The target is ENO80_14580, a bacterial protein of the UPF0235 family. The binder is a nanobody aimed at a site made of strands, neighboring loops and part of a helix.

Target: MSQWYLKVRLTPRAGRNEVESWDGETLRVRVTAPPAEGQANKACRELLSKALDIPKSAIVLVQGAHSRDKVFRIEQGEPDIVGRFRRQ

Starting nanobody: QVQLQESGGGLVQTGGSLRLSCKASGRNFSRYTHAWSRQAPGKQREFVASISGSGGSTYYSGSVKGRFTVSRDNAKETVYLQMNDLKPEDSAVYYCAAALAVFPLITNELYDYWGRGTQVTVSS

Structure prediction before any mutation:
Amino acid sequence: MSQWYLKVRLTPRAGRNEVESWDGETLRVRVTAPPAEGQANKACRELLSKALDIPKSAIVLVQGAHSRDKVFRIEQGEPDIVGRFRRQ
Amino acid sequence: QVQLQESGGGLVQTGGSLRLSCKASGRNFSRYTHAWSRQAPGKQREFVASISGSGGSTYYSGSVKGRFTVSRDNAKETVYLQMNDLKPEDSAVYYCAAALAVFPLITNELYDYWGRGTQVTVSS
């Protein structure tokens, strides 16, 4: 009810910020920010906040700070909202 | 809001097999990832295996890969752990866990709900 977990594959230094696709288990996310100094992680959280309509404070990076494969804890909403990004 | 009840533990000889069951109660069973973890006396709880809500993705610890199989039956709201080729090192209390996630979690600390455990004892 109060929290759920989302796996993200993050591509830094991309041409634009976008939520690319959902394959049923992993949300692919692209950000223009570089990977250094947590910049890509911050940009990813900001983009997720906008795309999911969830406050940034409810999106917590819990695994993968130094990896392109990340796990976020989402502290509101429901997992079904990511289904809108499923590639056809 | 999820309650978990493990069953199927017992005493078995080295090389034997055992099947554990975890009955879940609560809403939205198919949205929960489940795991099996185990804890032997004097040791920290060790992740064993996990399975996504759909059952399409599984992960295994290196110590059990090839010998254990996690599966689920969403209609029965039950998760299983088939344990083959059991060794004395597999002796432990086995716990079922759940978290609301769309992929298999492999970290014990991320699981929100835990059962009370079932004892597995493998004799030499």

All structures and outcomes here are computed predictions of the interface, not measurements. Numbering runs sequentially along each chain. Each mutant is compared with the reference, the best design so far.

## G55R

Binder G55, in CDR2, has no steady target contact. What happens with G55R?

Result: The mutation is computed to be favorable and enters the reference. Arginine rests against target G24, despite the like charge of target R86 nearby. Its reach probably lets it engage a loop that glycine cannot.

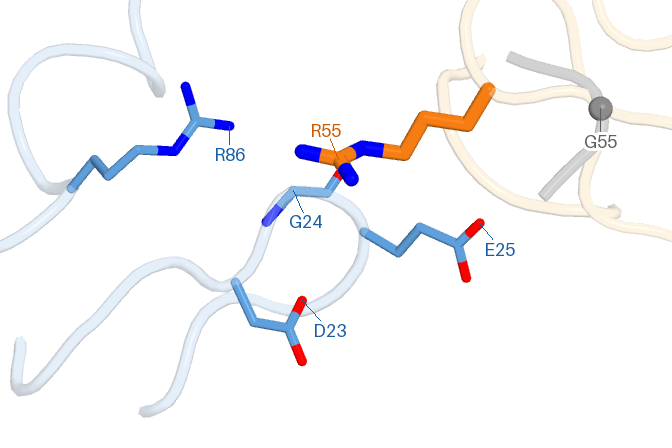
G55R near target D23, G24, E25 and R86, with old side chains gray, new ones orange and target residues blue. Here and below, any dashes link polar atoms that lie close in one sampled model; the discussion ignores those that don't recur across predictions.

## R31P

In CDR1, binder R31 forms salt bridges with target E78 and D80. How does R31P fare?

Result: The change is computed to be neutral, and the reference stays. Proline makes no steady contact, and binder L105 loses its packing on target Y5. The salt bridges seem dispensable, perhaps because water competes for exposed charges.

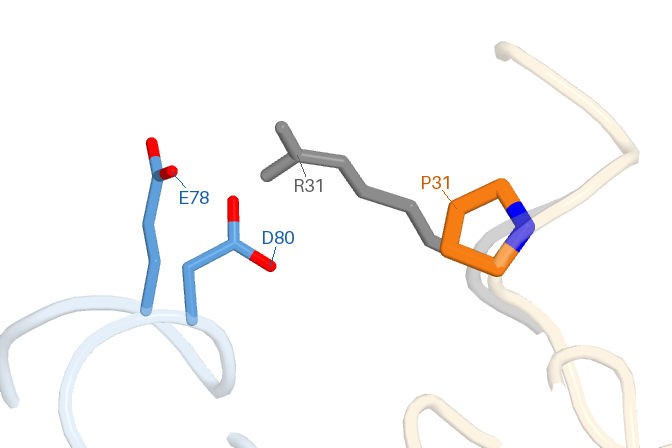
R31P with target E78 and D80.

## L110F

Binder L110, in CDR3, packs against target Y5 and V62, and its backbone hydrogen-bonds to Y5. What does L110F do?

Result: It is computed to be unfavorable and is dropped. Phenylalanine keeps those contacts and adds target Q63, but binder A99 loses Y5. The larger ring may disturb neighboring packing.

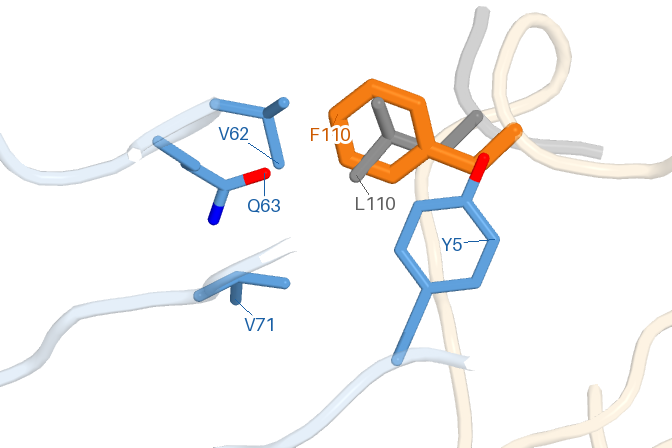
L110F with target Y5, V62, Q63 and V71.

## R31L/S52T

Binder R31 pairs with target E78 and D80, while binder S52 grazes target E25. What follows from R31L/S52T?

Result: Computed to be favorable, both mutations join the reference. L31 has no steady contact, T52 still grazes E25, and binder L105 loses its packing on target Y5. The contacts do not explain the gain, and neither mutation can be credited alone.

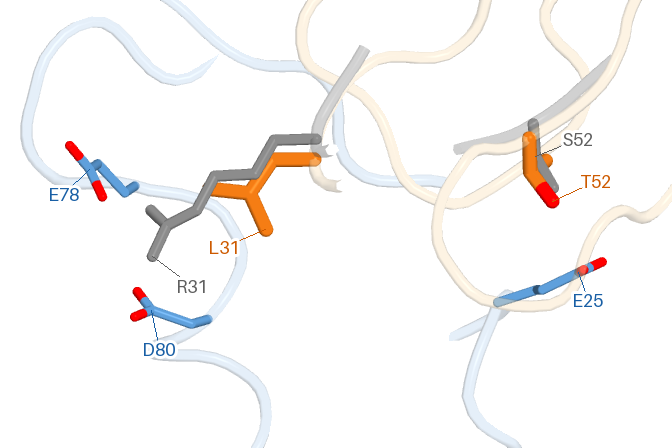
R31L/S52T with target E25, E78 and D80.

## V102F

Binder V102, in CDR3, leans on target W22. How does V102F compare?

Result: This mutant is computed to be favorable and becomes the reference. Phenylalanine touches target W4, W22, P79 and V82, probably filling a hydrophobic hollow that valine only partly occupies.

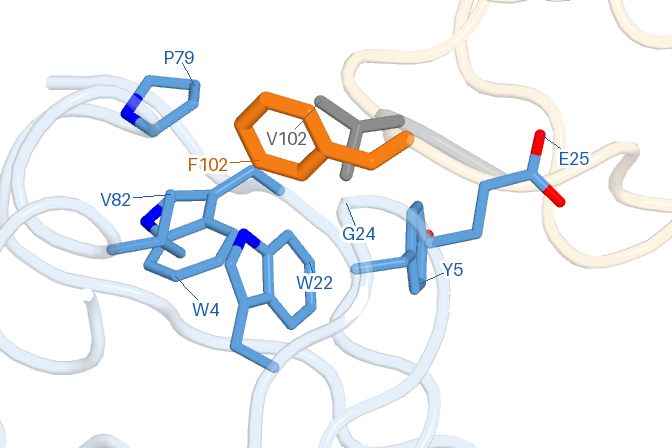
V102F with target W4, W22, P79 and V82.

## F103L

Binder F103 lies against target Y5, L6, K7 and V71. What comes of F103L?

Result: The swap is computed to be strongly unfavorable and is discarded. Leucine keeps Y5 and K7 but loses L6 and V71. Binder A101 and L105 gain packing on Y5, while binder D112 loses its hydrogen bond there. Spanning these strands seems to take a broad, flat ring.

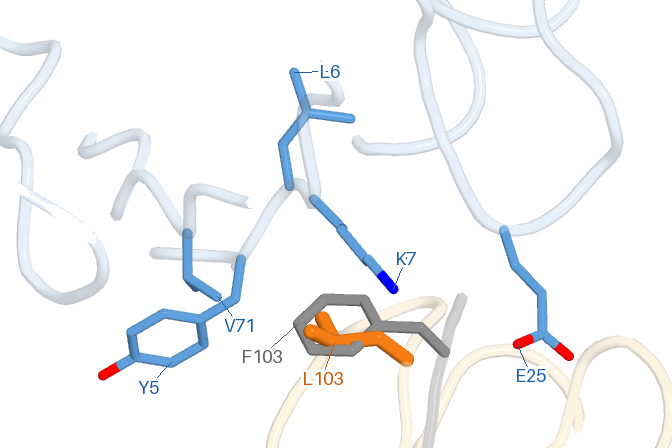
F103L with target Y5, L6, K7 and V71.

## H34V

Binder H34, in CDR1, makes no lasting target contact. Does H34V matter?

Result: The computed effect is neutral, so histidine stays. Valine also makes no lasting contact, which likely explains the tolerance.

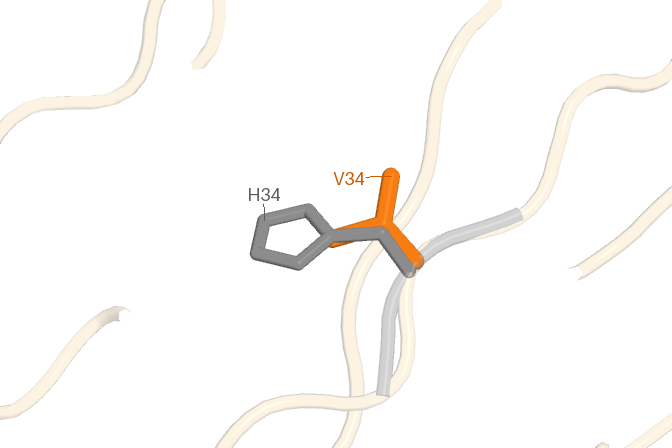
H34V, with no target residue close enough to draw.

## I106T

Binder I106 sits in CDR3 without steadily touching the target. What about I106T?

Result: It is computed to be neutral and is not kept. Threonine finds no partner either, so the added polarity apparently matters little.

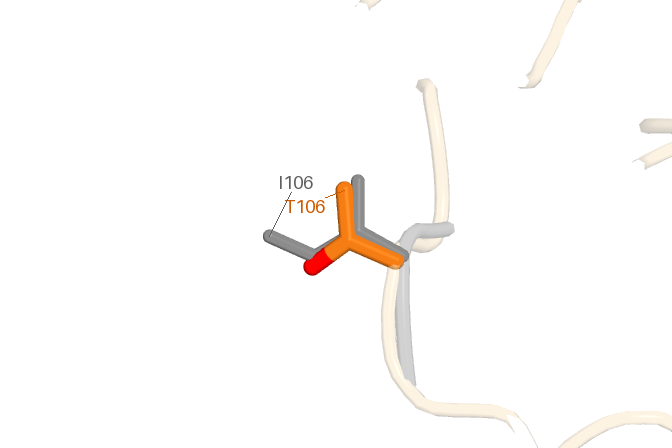
I106T, with no target residue near enough to show.

## R55L/A101V

In the current reference, binder R55 hydrogen-bonds to the backbone of target D23, and packs and forms a salt bridge with E25. Binder A101 brushes target Y5. What does R55L/A101V bring?

Result: The pair is computed to be strongly unfavorable and is rejected. No reliable pose emerges. Leucine cannot supply arginine's polar bonds, and valine might crowd Y5; either could be responsible.

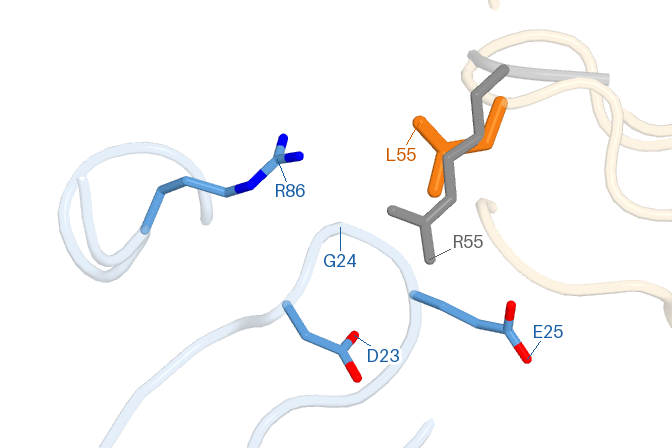
R55L with target D23, G24, E25 and R86.

## S57H/D112S

Binder S57 hydrogen-bonds to target E25. Binder D112 hydrogen-bonds to target Q3 and Y5 and packs on Q3. Where does S57H/D112S lead?

Result: Together they are computed to be neutral, leaving the reference unchanged. H57 bonds to and packs against E25, while S112 only skims Q3. Binder R55 loses its packing and salt bridge with E25, and binder F103 loses target L6. Histidine may simply replace arginine as a partner for E25.

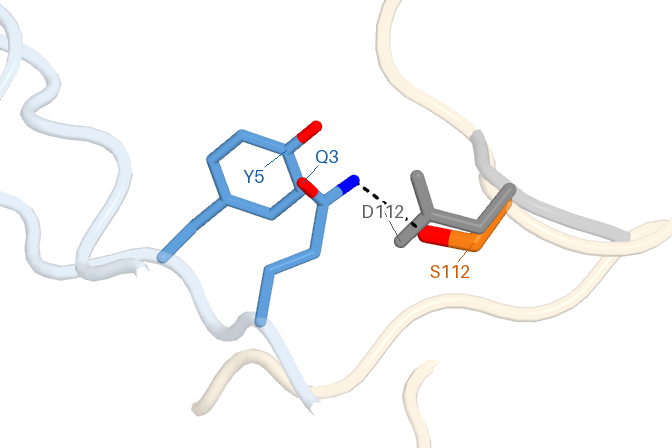
D112S with target Q3 and Y5.

## D112K

What if D112K reverses the charge of the binder aspartate that bonds to target Q3 and Y5?

Result: The reversal is computed to be neutral and is set aside. Lysine hardly reaches Q3, and binder L105 gains packing on Y5. Charge here seems unimportant.

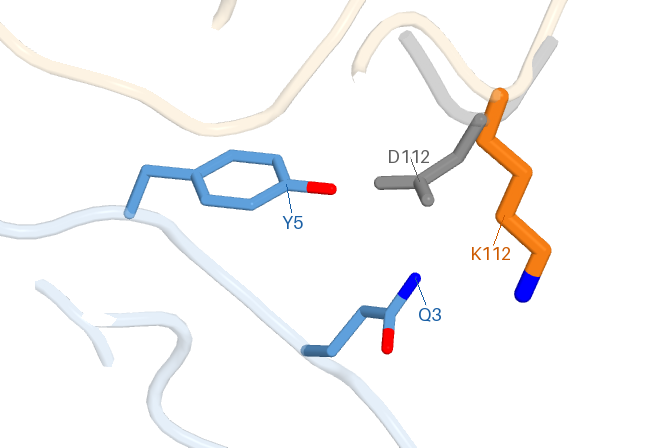
D112K with target Q3 and Y5.

## D112S

How does D112S perform alone, at that same binder contact with target Q3 and Y5?

Result: It too is computed to be neutral, and aspartate remains. Serine just brushes Q3, and binder L105 again packs on Y5. The aspartate's hydrogen bonds appear to add little, or the new packing offsets their loss.

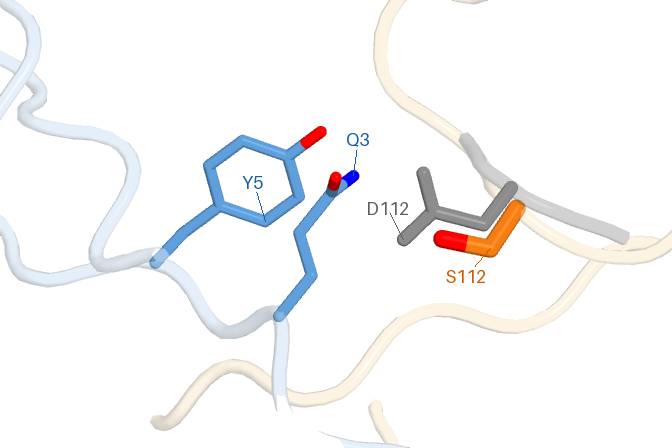
D112S alone, with target Q3 and Y5.

## L105M

Binder L105 lightly touches target Y5 and Q63. What changes with L105M?

Result: With the mutation computed to be neutral, the reference holds. Methionine and binder D112 both gain packing on Y5, but binder R55 loses its salt bridge to target E25, and binder F102 loses target W4. Gains and losses may cancel.

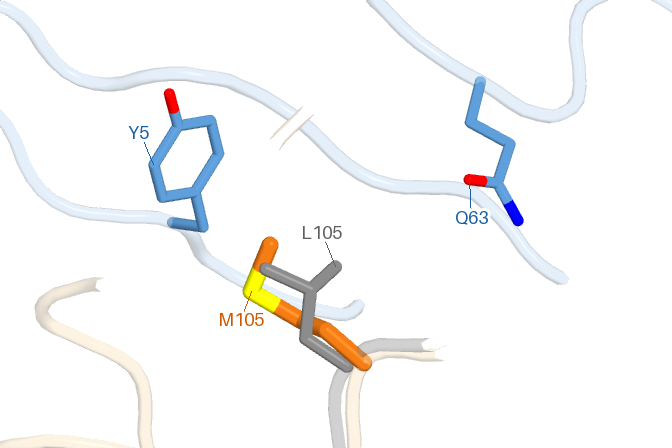
L105M with target Y5 and Q63.

## L100D/F103H

Binder L100 packs against target W4 and P79 and makes a backbone-to-backbone hydrogen bond with Y5. Binder F103 covers target Y5, L6, K7 and V71. What is the effect of L100D/F103H?

Result: This mutant is computed to be strongly unfavorable and is abandoned. It has no dependable pose. Burying polar groups against greasy surfaces is probably costly, though the two effects cannot be separated.

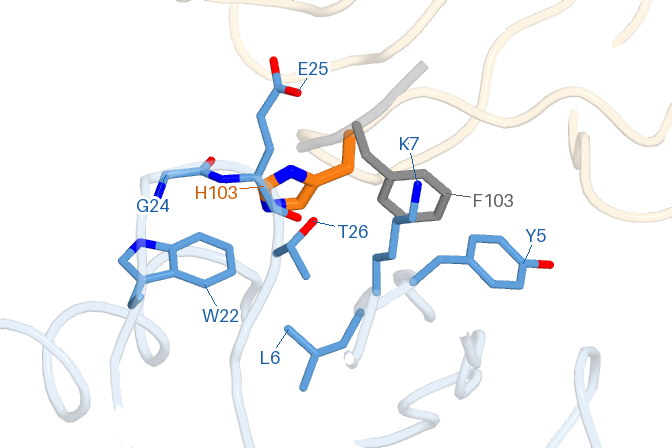
F103H laid onto the reference pose, with target Y5, L6, K7 and W22.

## T52Y/L110N

Binder T52 grazes target E25. Binder L110 contacts target Y5, V62 and Q63, its backbone bonding to Y5. How does T52Y/L110N turn out?

Result: Computed to be strongly unfavorable, the pair is not retained. Its placement on the target is uncertain. Tyrosine may be too bulky, asparagine too polar, or both.

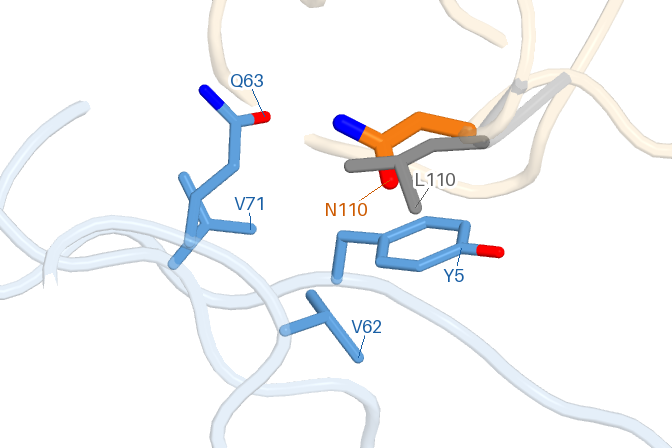
L110N laid onto the reference pose, with target Y5, V62, Q63 and V71.

## F102Y/F103L

Binder F102 nestles among target W4, W22, P79 and V82, and binder F103 meets target Y5, L6, K7 and V71. What does F102Y/F103L yield?

Result: The combination is computed to be strongly unfavorable and is dropped. No trustworthy pose is found. F103L alone already carries a large penalty, so the effect of tyrosine's hydroxyl remains unknown.

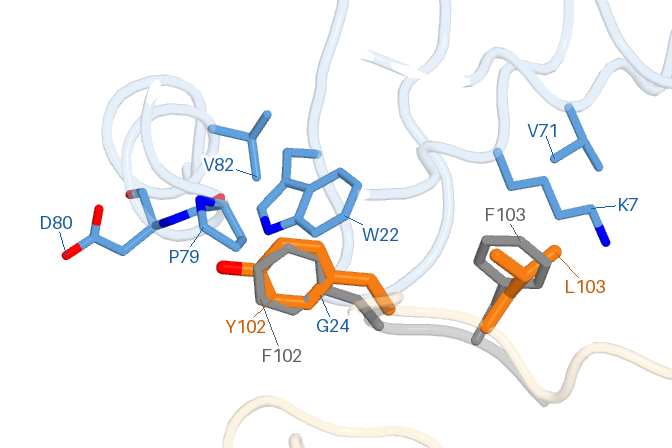
F102Y/F103L with target K7, W22, V71, P79 and V82.

## What the target wants

The best design carries R31L/S52T/G55R/V102F. It is computed to be far more favorable than the start, with a confidently predicted interface.

Final nanobody: QVQLQESGGGLVQTGGSLRLSCKASGRNFSLYTHAWSRQAPGKQREFVASITGSRGSTYYSGSVKGRFTVSRDNAKETVYLQMNDLKPEDSAVYYCAAALAFFPLITNELYDYWGRGTQVTVSS

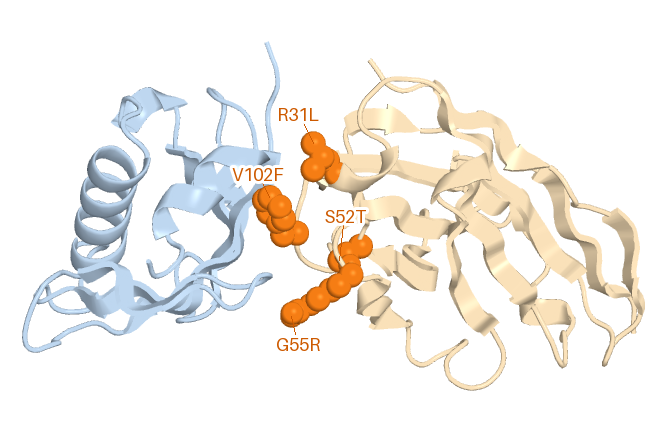
The final complex, with the target pale blue, the binder pale orange and mutated side chains as orange spheres.

The predictions favor a hydrophobic CDR3 face. Binder F102 fills the space among target W4, W22, P79 and V82, while binder F103 spans target Y5, L6, K7 and V71. Leucine suits binder 110, against target Y5, V62 and Q63. Binder L100 adds packing and a backbone bond to Y5, though it is never varied alone.

At the edge, the predictions favor arginine at binder 55, reaching the target's acidic D23–E25 loop alongside binder S57. Binder positions 31, 34, 105, 106 and 112 tolerate the substitutions tried.

They argue against shrinking F103 to leucine or enlarging L110 to phenylalanine. Polar residues at binder 100, 103 and 110 also look risky, although that evidence comes only from double mutants.